Side-chain swaps in a nanobody against RsfS

A phenylalanine on a helix was the landmark of this site, its ring in contact with several nanobody side chains. It belonged to the target, ribosomal silencing factor RsfS from Bacteroidota.

Target sequence: MVKTVKDPLVSKLTKALKSKKAQNILVLDMRETGQNVCDFFIICHGTSGVQAQGIAENSIRELRKEEGFKPIQVEGLANAEWILVDYGNVVAHIFREDMREFFRLEDLWADAKITTV

Starting nanobody (VHH): QVQLVESGGGLVQAGGSLRLSCAASGFTDTYYVMGWYRQAPGKQRELVAAITNRGDTLYGDSVKGRFTISRGNAKNTVYLQMNSLSVEDTAVYYCARGGLLGVRSLDESYFKYWGQGTQVTVSS

Modelled complex:
């Protein structure tokens, strides 16, 4: 049985992140882990805080304008070290590059299925 | 009760070295960030170095290449090796700790637990 299901929010969000040159975009499929707090994490970074902030702001604006998706919560936008954009079933994590390397969030969910975008 | 206790501060001549230690007790979390912060008189507290439970490190710009943060074999002790000290390194040094998922920034406001501080004085 094939269980791979594309999520339209994941697809649109990764496209928006990519259009602003977000680096090393990973999609973590959390649905089959034993610790399912959401369906998907998206993890990426910008090379600077200014770029990370711009990536996050652009993705929020595009998804709201074009598809009507509004985040439930946005955290960390002002200091732009680790920005969290929560859409409920999908949570995006936009890091400043050095913070991504320090926290290595994706390693906490080793049993998630990971797709590079 | 959780506790962080710093030690190893003191007086040292410029160009010299010191090693600070931070002993953590009472903590049960496995995913954490520990850091060293310092505060010179009249200045805001600033990040010196941070380390995760996995050993990933990050340094403040003013100490890169001179200071090294590490974890001890007992896993509840963190060290700060300070080399090539200058008078600008004079400060009270504080150990700090927070849960990895709760610390979304290395700004001091994200850390829940702090030690009492240890004075480092560098004479010219």
């Amino acid at each position: 049985m094939v269980k791979t299901v594309k999520d339209p929010l994941v697809s649109k969000l990764t496209k928006a992140l990519k259009s602003k040159k977000a680096q090393n975009i990973l999609v973590l499929d959390m649905r089959e882990t034993g610790q399912n707090v959401c369906d998907f994490f998206i993890i990426c970074h910008g090379t600077s805080g200014v770029q990370a902030q711009g990536i996050a702001e652009n993705s929020i604006r595009e998804l709201r304008k074009e598809e009507g998706f509004k985040p439930i919560q946005v955290e960390g936008l002002a200091n732009a070290e680790w920005i969290l954009v929560d859409y409920g079933n999908v949570v995006a994590h936009i890091f400043r590059e050095d913070m991504r390397e320090f926290f290595r969030l994706e390693d906490l969910w080793a049993d998630a299925k990971i797709t590079t975008v | 009760q959780v506790q962080l206790v710093e030690s190893g501060g003191g007086l040292v001549q410029a160009g010299g070295s010191l090693r600070l230690s931070c002993a953590a007790s009472g903590f049960t979390d496995t995913y954490y960030v520990m850091g060293w912060y310092r505060q010179a008189p009249g200045k805001q507290r600033e990040l010196v170095a941070a380390i995760t439970n996995r050993g990933d490190t990050l340094y403040g710009d003013s100490v890169k290449g001179r200071f090294t943060i590490s974890r001890g074999n007992a896993k509840n002790t963190v060290y700060l090796q300070m080399n090539s000290l200058s008078v600008e390194d004079t400060a009270v040094y504080y150990c700090a700790r927070g849960g990895l998922l709760g610390v979304r920034s290395l700004d001091e406001s994200y850390f829940k637990y702090w030690g009492q501080g240890t004075q480092v004085t560098v004479s010219s």

All structures and changes in binding were computed, and none was checked by experiment. Numbering runs sequentially along each chain and follows no antibody scheme.

That phenylalanine, target F102, met binder V33 in CDR1, A50, T52, D56 and L58 in CDR2, and L106 in CDR3. CDR3 also reached the target's hydrophobic W82, M99, F103 and L108 and its acidic E75 and E81. Each step was built on and compared with the incumbent, the best design so far.

Step 1. Here V33F+T52V was examined, and predicted binding was greatly diminished. Binder V33 and T52 had both rested against target F102, and the variant could not be placed reliably. One swap added a bulky ring and the other replaced a hydroxyl with a methyl, but their effects were not separated.

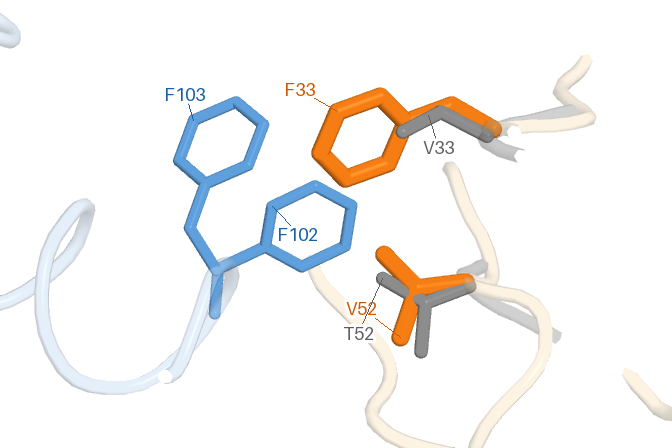
V33F+T52V beside target F102 and F103, with old side chains gray, new ones orange and target residues blue. Dashes in these pictures mark polar contacts in a single prediction; the discussion ignores those that don't recur across predictions.

Step 2. The change was D56N, and the binder's modelled hold became tighter, making this the incumbent. Binder D56 had formed a salt bridge with target R104. The neutral asparagine still lay against target F102 and R104 and added a hydrogen bond to the F102 backbone, plausibly because an amide can donate where a carboxylate cannot. Binder R54 lost both its bond to the target F103 backbone and its like-charge approach to target R104, so relief of repulsion may also have helped.

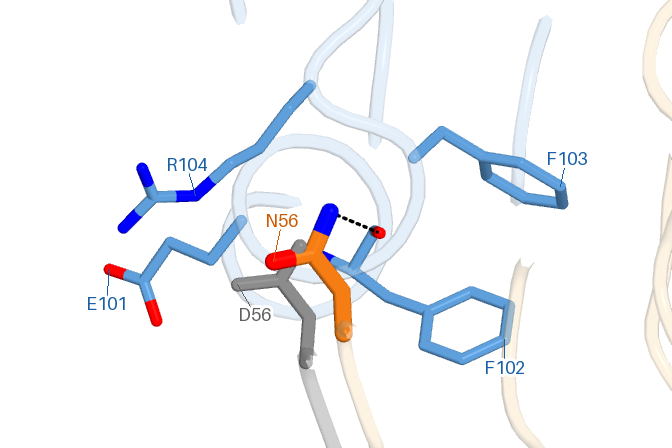
D56N with target E101, F102, F103 and R104.

Step 3. A50Y was a large loss for predicted binding. The methyl of binder A50 had touched target F102, and with tyrosine no dependable complex emerged. Where so short a side chain already reached the target, there was probably no room for a ring.

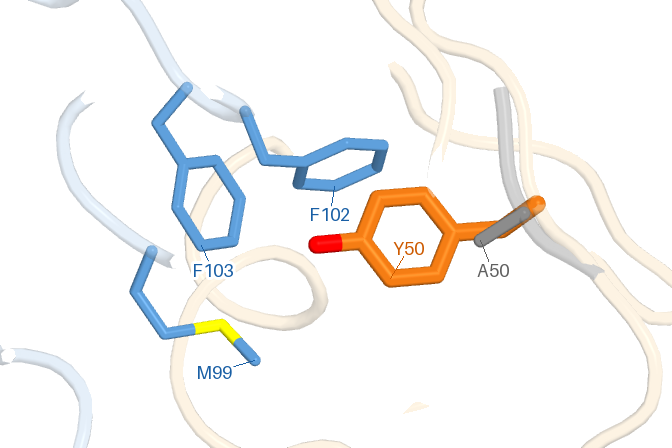
A50Y with target M99, F102 and F103.

Step 4. This step examined R104Y+L106K, which diminished computed binding. Binder R104 had made a salt bridge to target E75 and a backbone hydrogen bond with W82, while binder L106 had bonded through its backbone to target E81 and covered M99 and F102. The variant docked differently, with the tyrosine against target F41, L84, V91 and H93 and the lysine against target L108 and W109. These contacts apparently did not repay the lost ones.

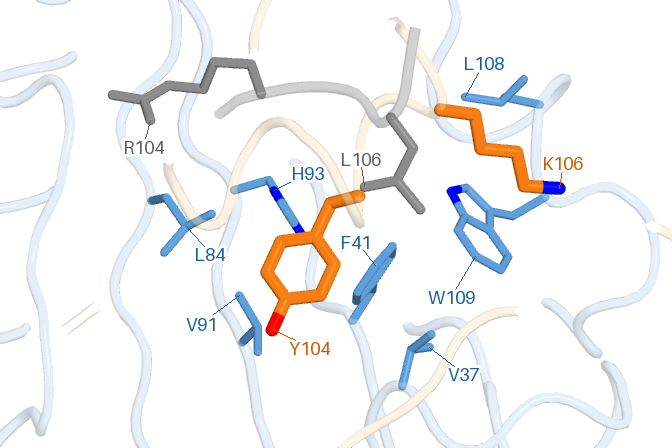
R104Y+L106K with target F41, L84, V91, H93, L108 and W109.

Step 5. The swap was S105Y, and the expected hold was far looser. Binder S105 had sat against target N79 and hydrogen-bonded to E81, whereas the variant had no trustworthy placement. This polar target loop seemed to approach too closely to admit a tyrosine.

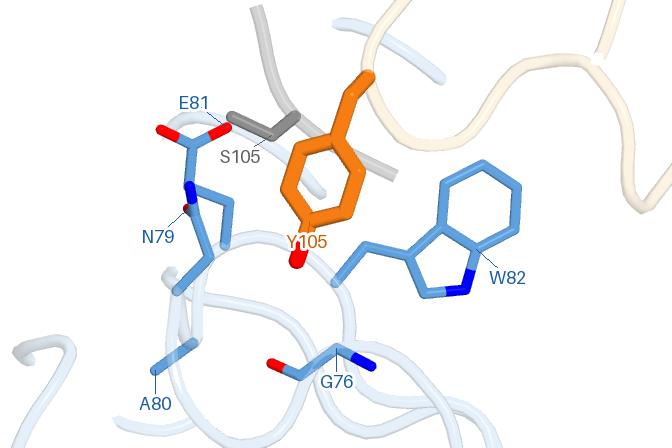
S105Y with target N79, E81 and W82.

Step 6. N53S was roughly binding-neutral in the prediction and was not kept. Neither side chain at this CDR2 position made lasting contact with the target, which likely explained the indifference.

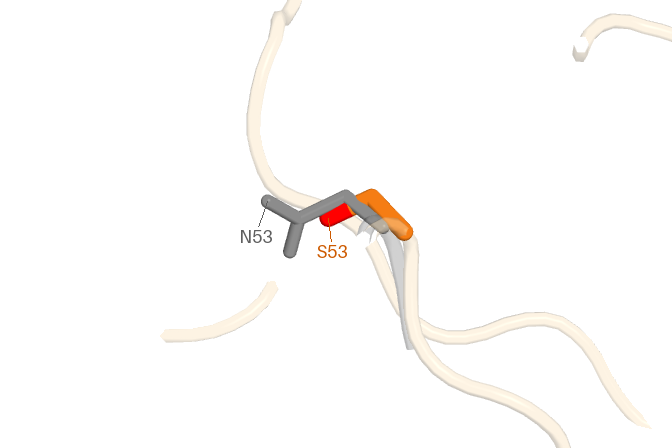
N53S, with no target residue near enough to be drawn.

Step 7. Next A50W was examined, and modelled binding fell sharply. Binder A50's contact with target F102 gave way to a complex too uncertain to interpret. As with tyrosine, crowding was the likely cause.

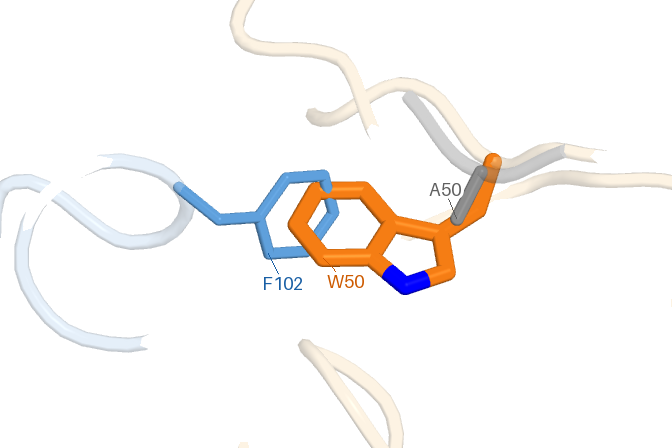
A50W with target F102.

Step 8. The change was L101Y, and the predicted hold was looser. Binder L101 had only grazed target W82, L105, L108 and W109, while tyrosine settled against L105 and L108. Closer packing might have been expected to help, so the contacts did not explain the result.

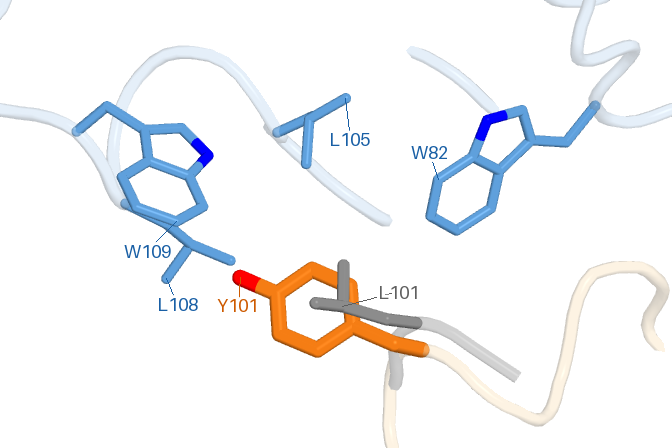
L101Y with target W82, L105, L108 and W109.

Step 9. V33Y was a heavy loss for computed binding. Binder V33 had leaned on target F102, and its replacement left no credible binding mode. An aromatic residue here was damaging on its own, suggesting that V33F could have sufficed for the loss in step 1.

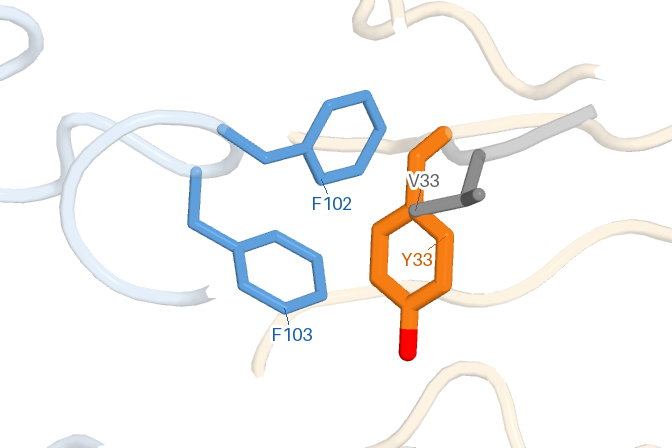
V33Y with target F102 and F103.

Step 10. Here A50K+S105M was examined, and expected binding was much diminished. Binder A50 had adjoined target F102, and binder S105 target N79 and E81. With long side chains at both positions, the nanobody found no reliable seat. Either might have been too large despite its flexibility, and lysine also brought charge to a hydrophobic contact.

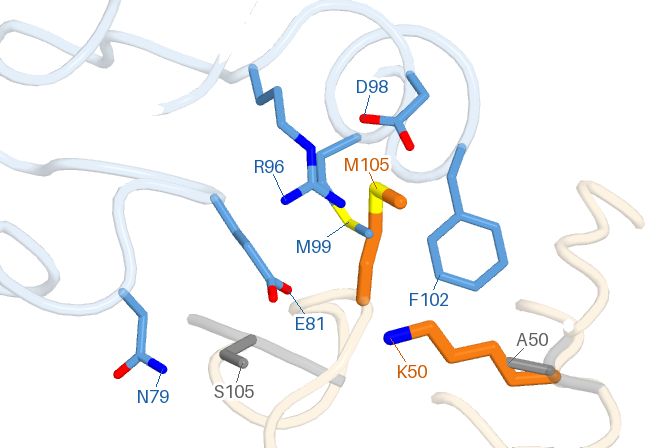
A50K+S105M with target N79, E81, M99 and F102.

Step 11. The swap was G99D, and the computed hold was tighter, so it joined D56N in the incumbent. Neither residue at this CDR3 position touched the target consistently, leaving the gain unexplained by contacts. Replacing a flexible glycine may have steadied the loop.

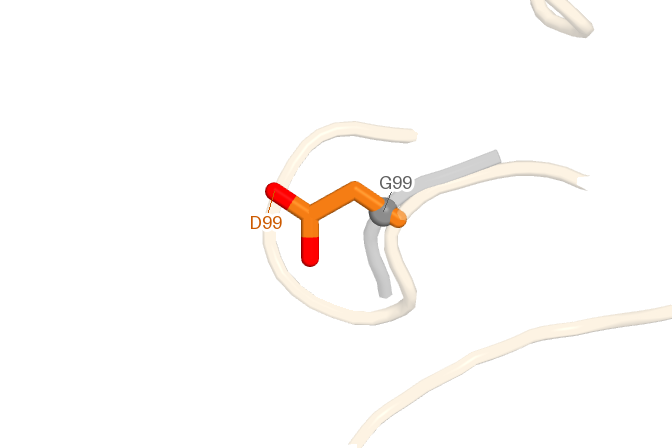
G99D, with no target residue close enough to appear.

Step 12. Y31M+S105R was a large loss for modelled binding. Methionine preserved binder Y31's contact with target L108. Arginine stayed against target N79 and E81 but lacked serine's hydrogen bond, and binder V103 came away from target F103. No salt bridge to E81 appeared, so arginine's bulk may have mattered more than its charge, although neither swap was tested alone.

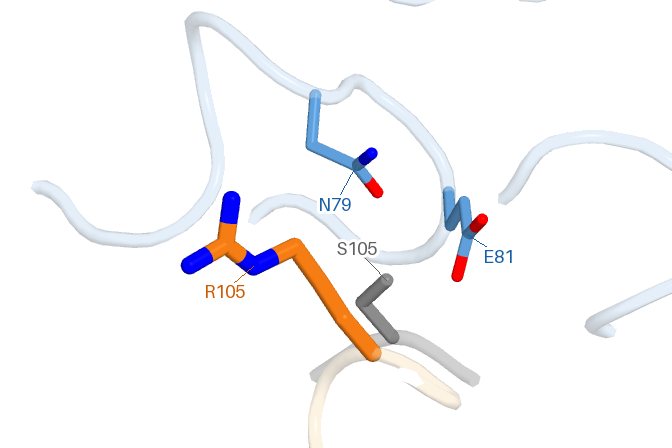
S105R with target N79 and E81.

Step 13. This step examined S105H+D107S, which greatly diminished predicted binding. Binder S105 had engaged target N79 and E81, and binder D107 had brushed them; in a shifted pose, both replacements merely skimmed the area around target E75. Binder R104 traded its bonds with target E75 and W82 for D86 and G88, and binder V103 left target F103. A larger residue at binder position 105 was again a plausible cause.

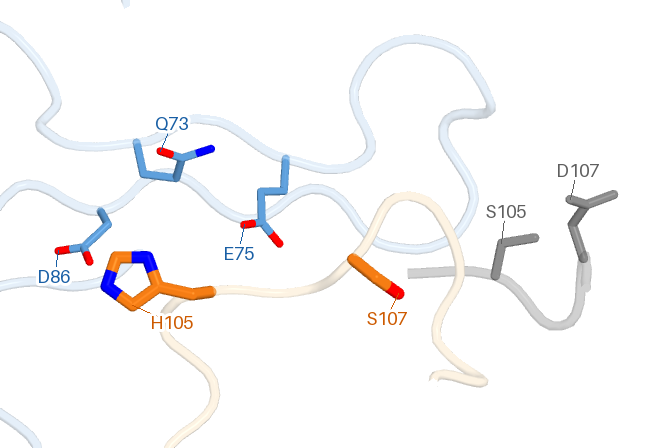
S105H+D107S with target Q73, E75 and D86.

Step 14. The change was L58K+L100V, and the modelled hold was looser. Lysine retained binder L58's packing with target M99 and F102 and gained a salt bridge to D98, but also approached the target's positive R96. The shorter valine met target W82, where binder L100 had covered target F103 and L108. Repulsion, lost hydrophobic cover or both may have outweighed the new bridge.

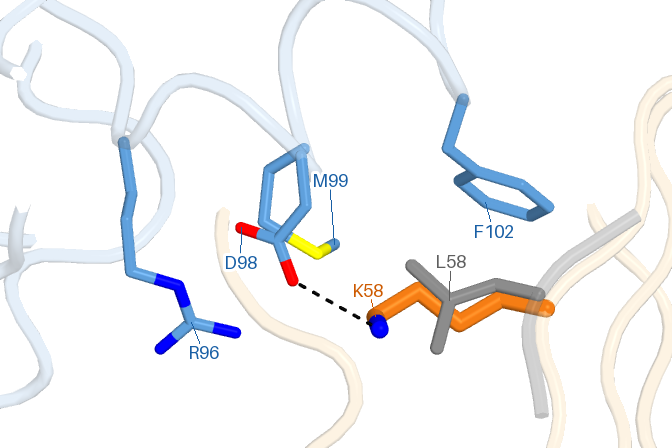
L58K with target R96, D98, M99 and F102.

Step 15. N56Y+L106K was a severe loss for expected binding. Binder N56 had contacted target F102 and R104, and binder L106 target E81, M99 and F102; afterwards no convincing arrangement remained. Both variants carrying L106K had lost ground, hinting that charge suited this oily patch poorly, though each included another swap.

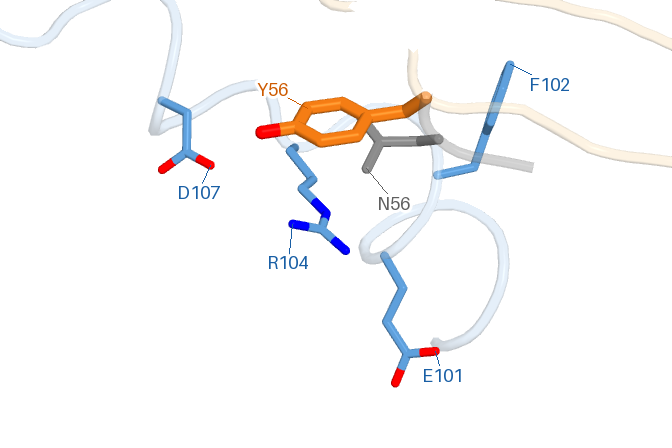
N56Y with target E101, F102, R104 and D107.

Step 16. Here Y110F was examined, and computed binding dropped steeply. Binder Y110 had hydrogen-bonded to target N79. Without its hydroxyl, the ring lay on target W82 and F103 in a shifted pose, while binder V103 lost target F103 and binder R104 lost its bonds to target E75 and W82. The more hydrophobic ring may have drawn CDR3 into a poorer arrangement.

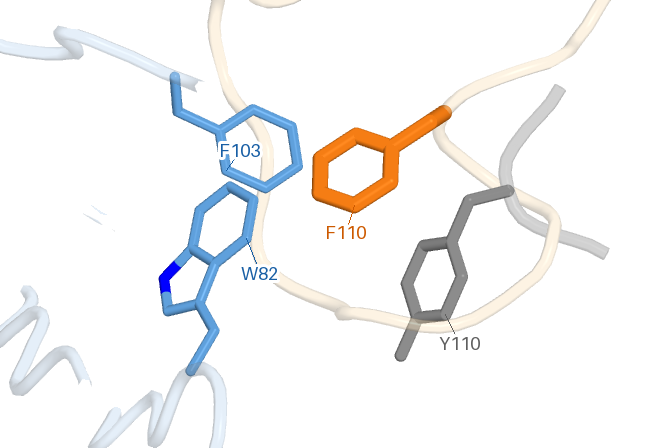
Y110F with target W82 and F103.

Step 17. The swaps were I51P+L106F, and the predicted hold was far looser. Binder I51 had scarcely reached target F102, while binder L106 had nestled against target M99 and F102. The variant's position was unresolved. Proline could have distorted the strand between binder A50 and T52, or phenylalanine could have overfilled leucine's space.

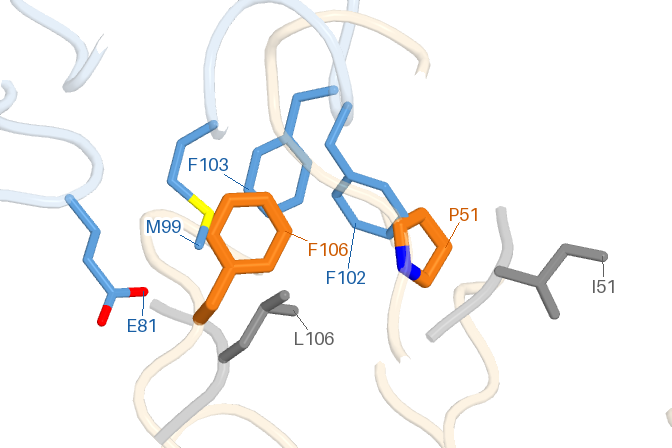
I51P+L106F with target E81, M99, F102 and F103.

Step 18. Y31L+Y110D was a gain for predicted binding and entered the incumbent. Leucine only brushed target L108, where binder Y31 had packed, and aspartate made no persistent contact in place of binder Y110's bond to target N79. Binder S105 moved its hydrogen bond from target E81 to N79. These contacts did not clearly explain the gain, and neither swap could be credited alone. The Y110 bond was dispensable here, so its loss was probably not the whole explanation for step 16.

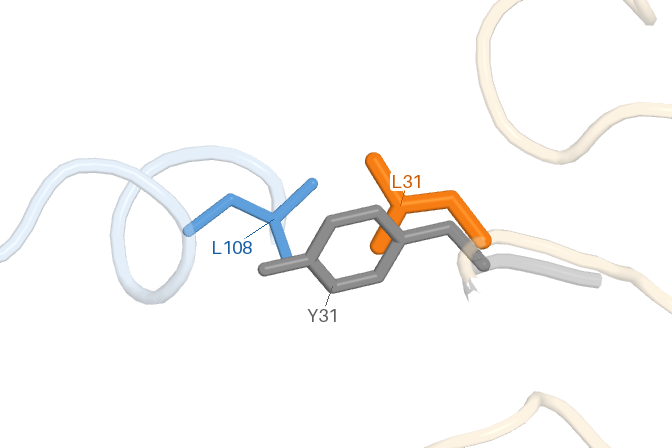
Y31L with target L108.

The best design overall carried Y31L+D56N+G99D+Y110D. It had a confidently modelled interface and was predicted to bind far better than the start.

Final sequence: QVQLVESGGGLVQAGGSLRLSCAASGFTDTLYVMGWYRQAPGKQRELVAAITNRGNTLYGDSVKGRFTISRGNAKNTVYLQMNSLSVEDTAVYYCARGDLLGVRSLDESDFKYWGQGTQVTVSS

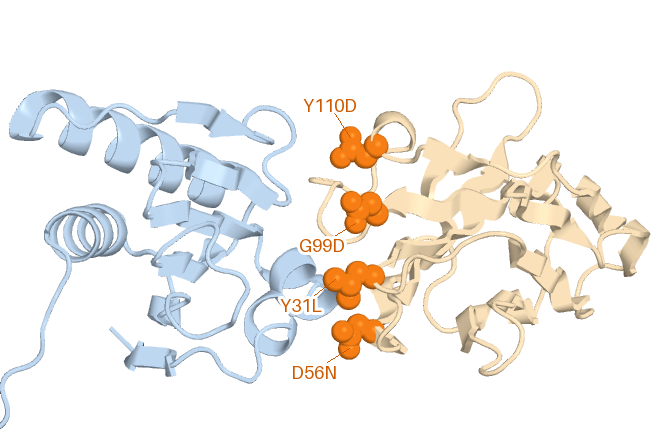
The final complex, with the target pale blue, the binder pale orange and the side chains changed by Y31L+D56N+G99D+Y110D as orange spheres.

The predictions favored a close-fitting cradle for target F102, built from compact binder V33, A50 and T52, aliphatic L58 and L106, and a neutral amide at position 56. In CDR3, the favored design kept hydrophobic L100 and V103 over target F103, an arginine at binder position 104 for target E75 and W82, and a small polar serine at binder position 105 for target N79 and E81. Several of these preferences rested only on paired swaps, and binder V103 was never varied. Away from the main contacts, the predictions favored binder D99, and L31 together with D110. They argued against aromatic rings at binder positions 33 and 50, bulk at 105, tyrosine at 101 and phenylalanine at 110, and less certainly against lysine at 58 or 106.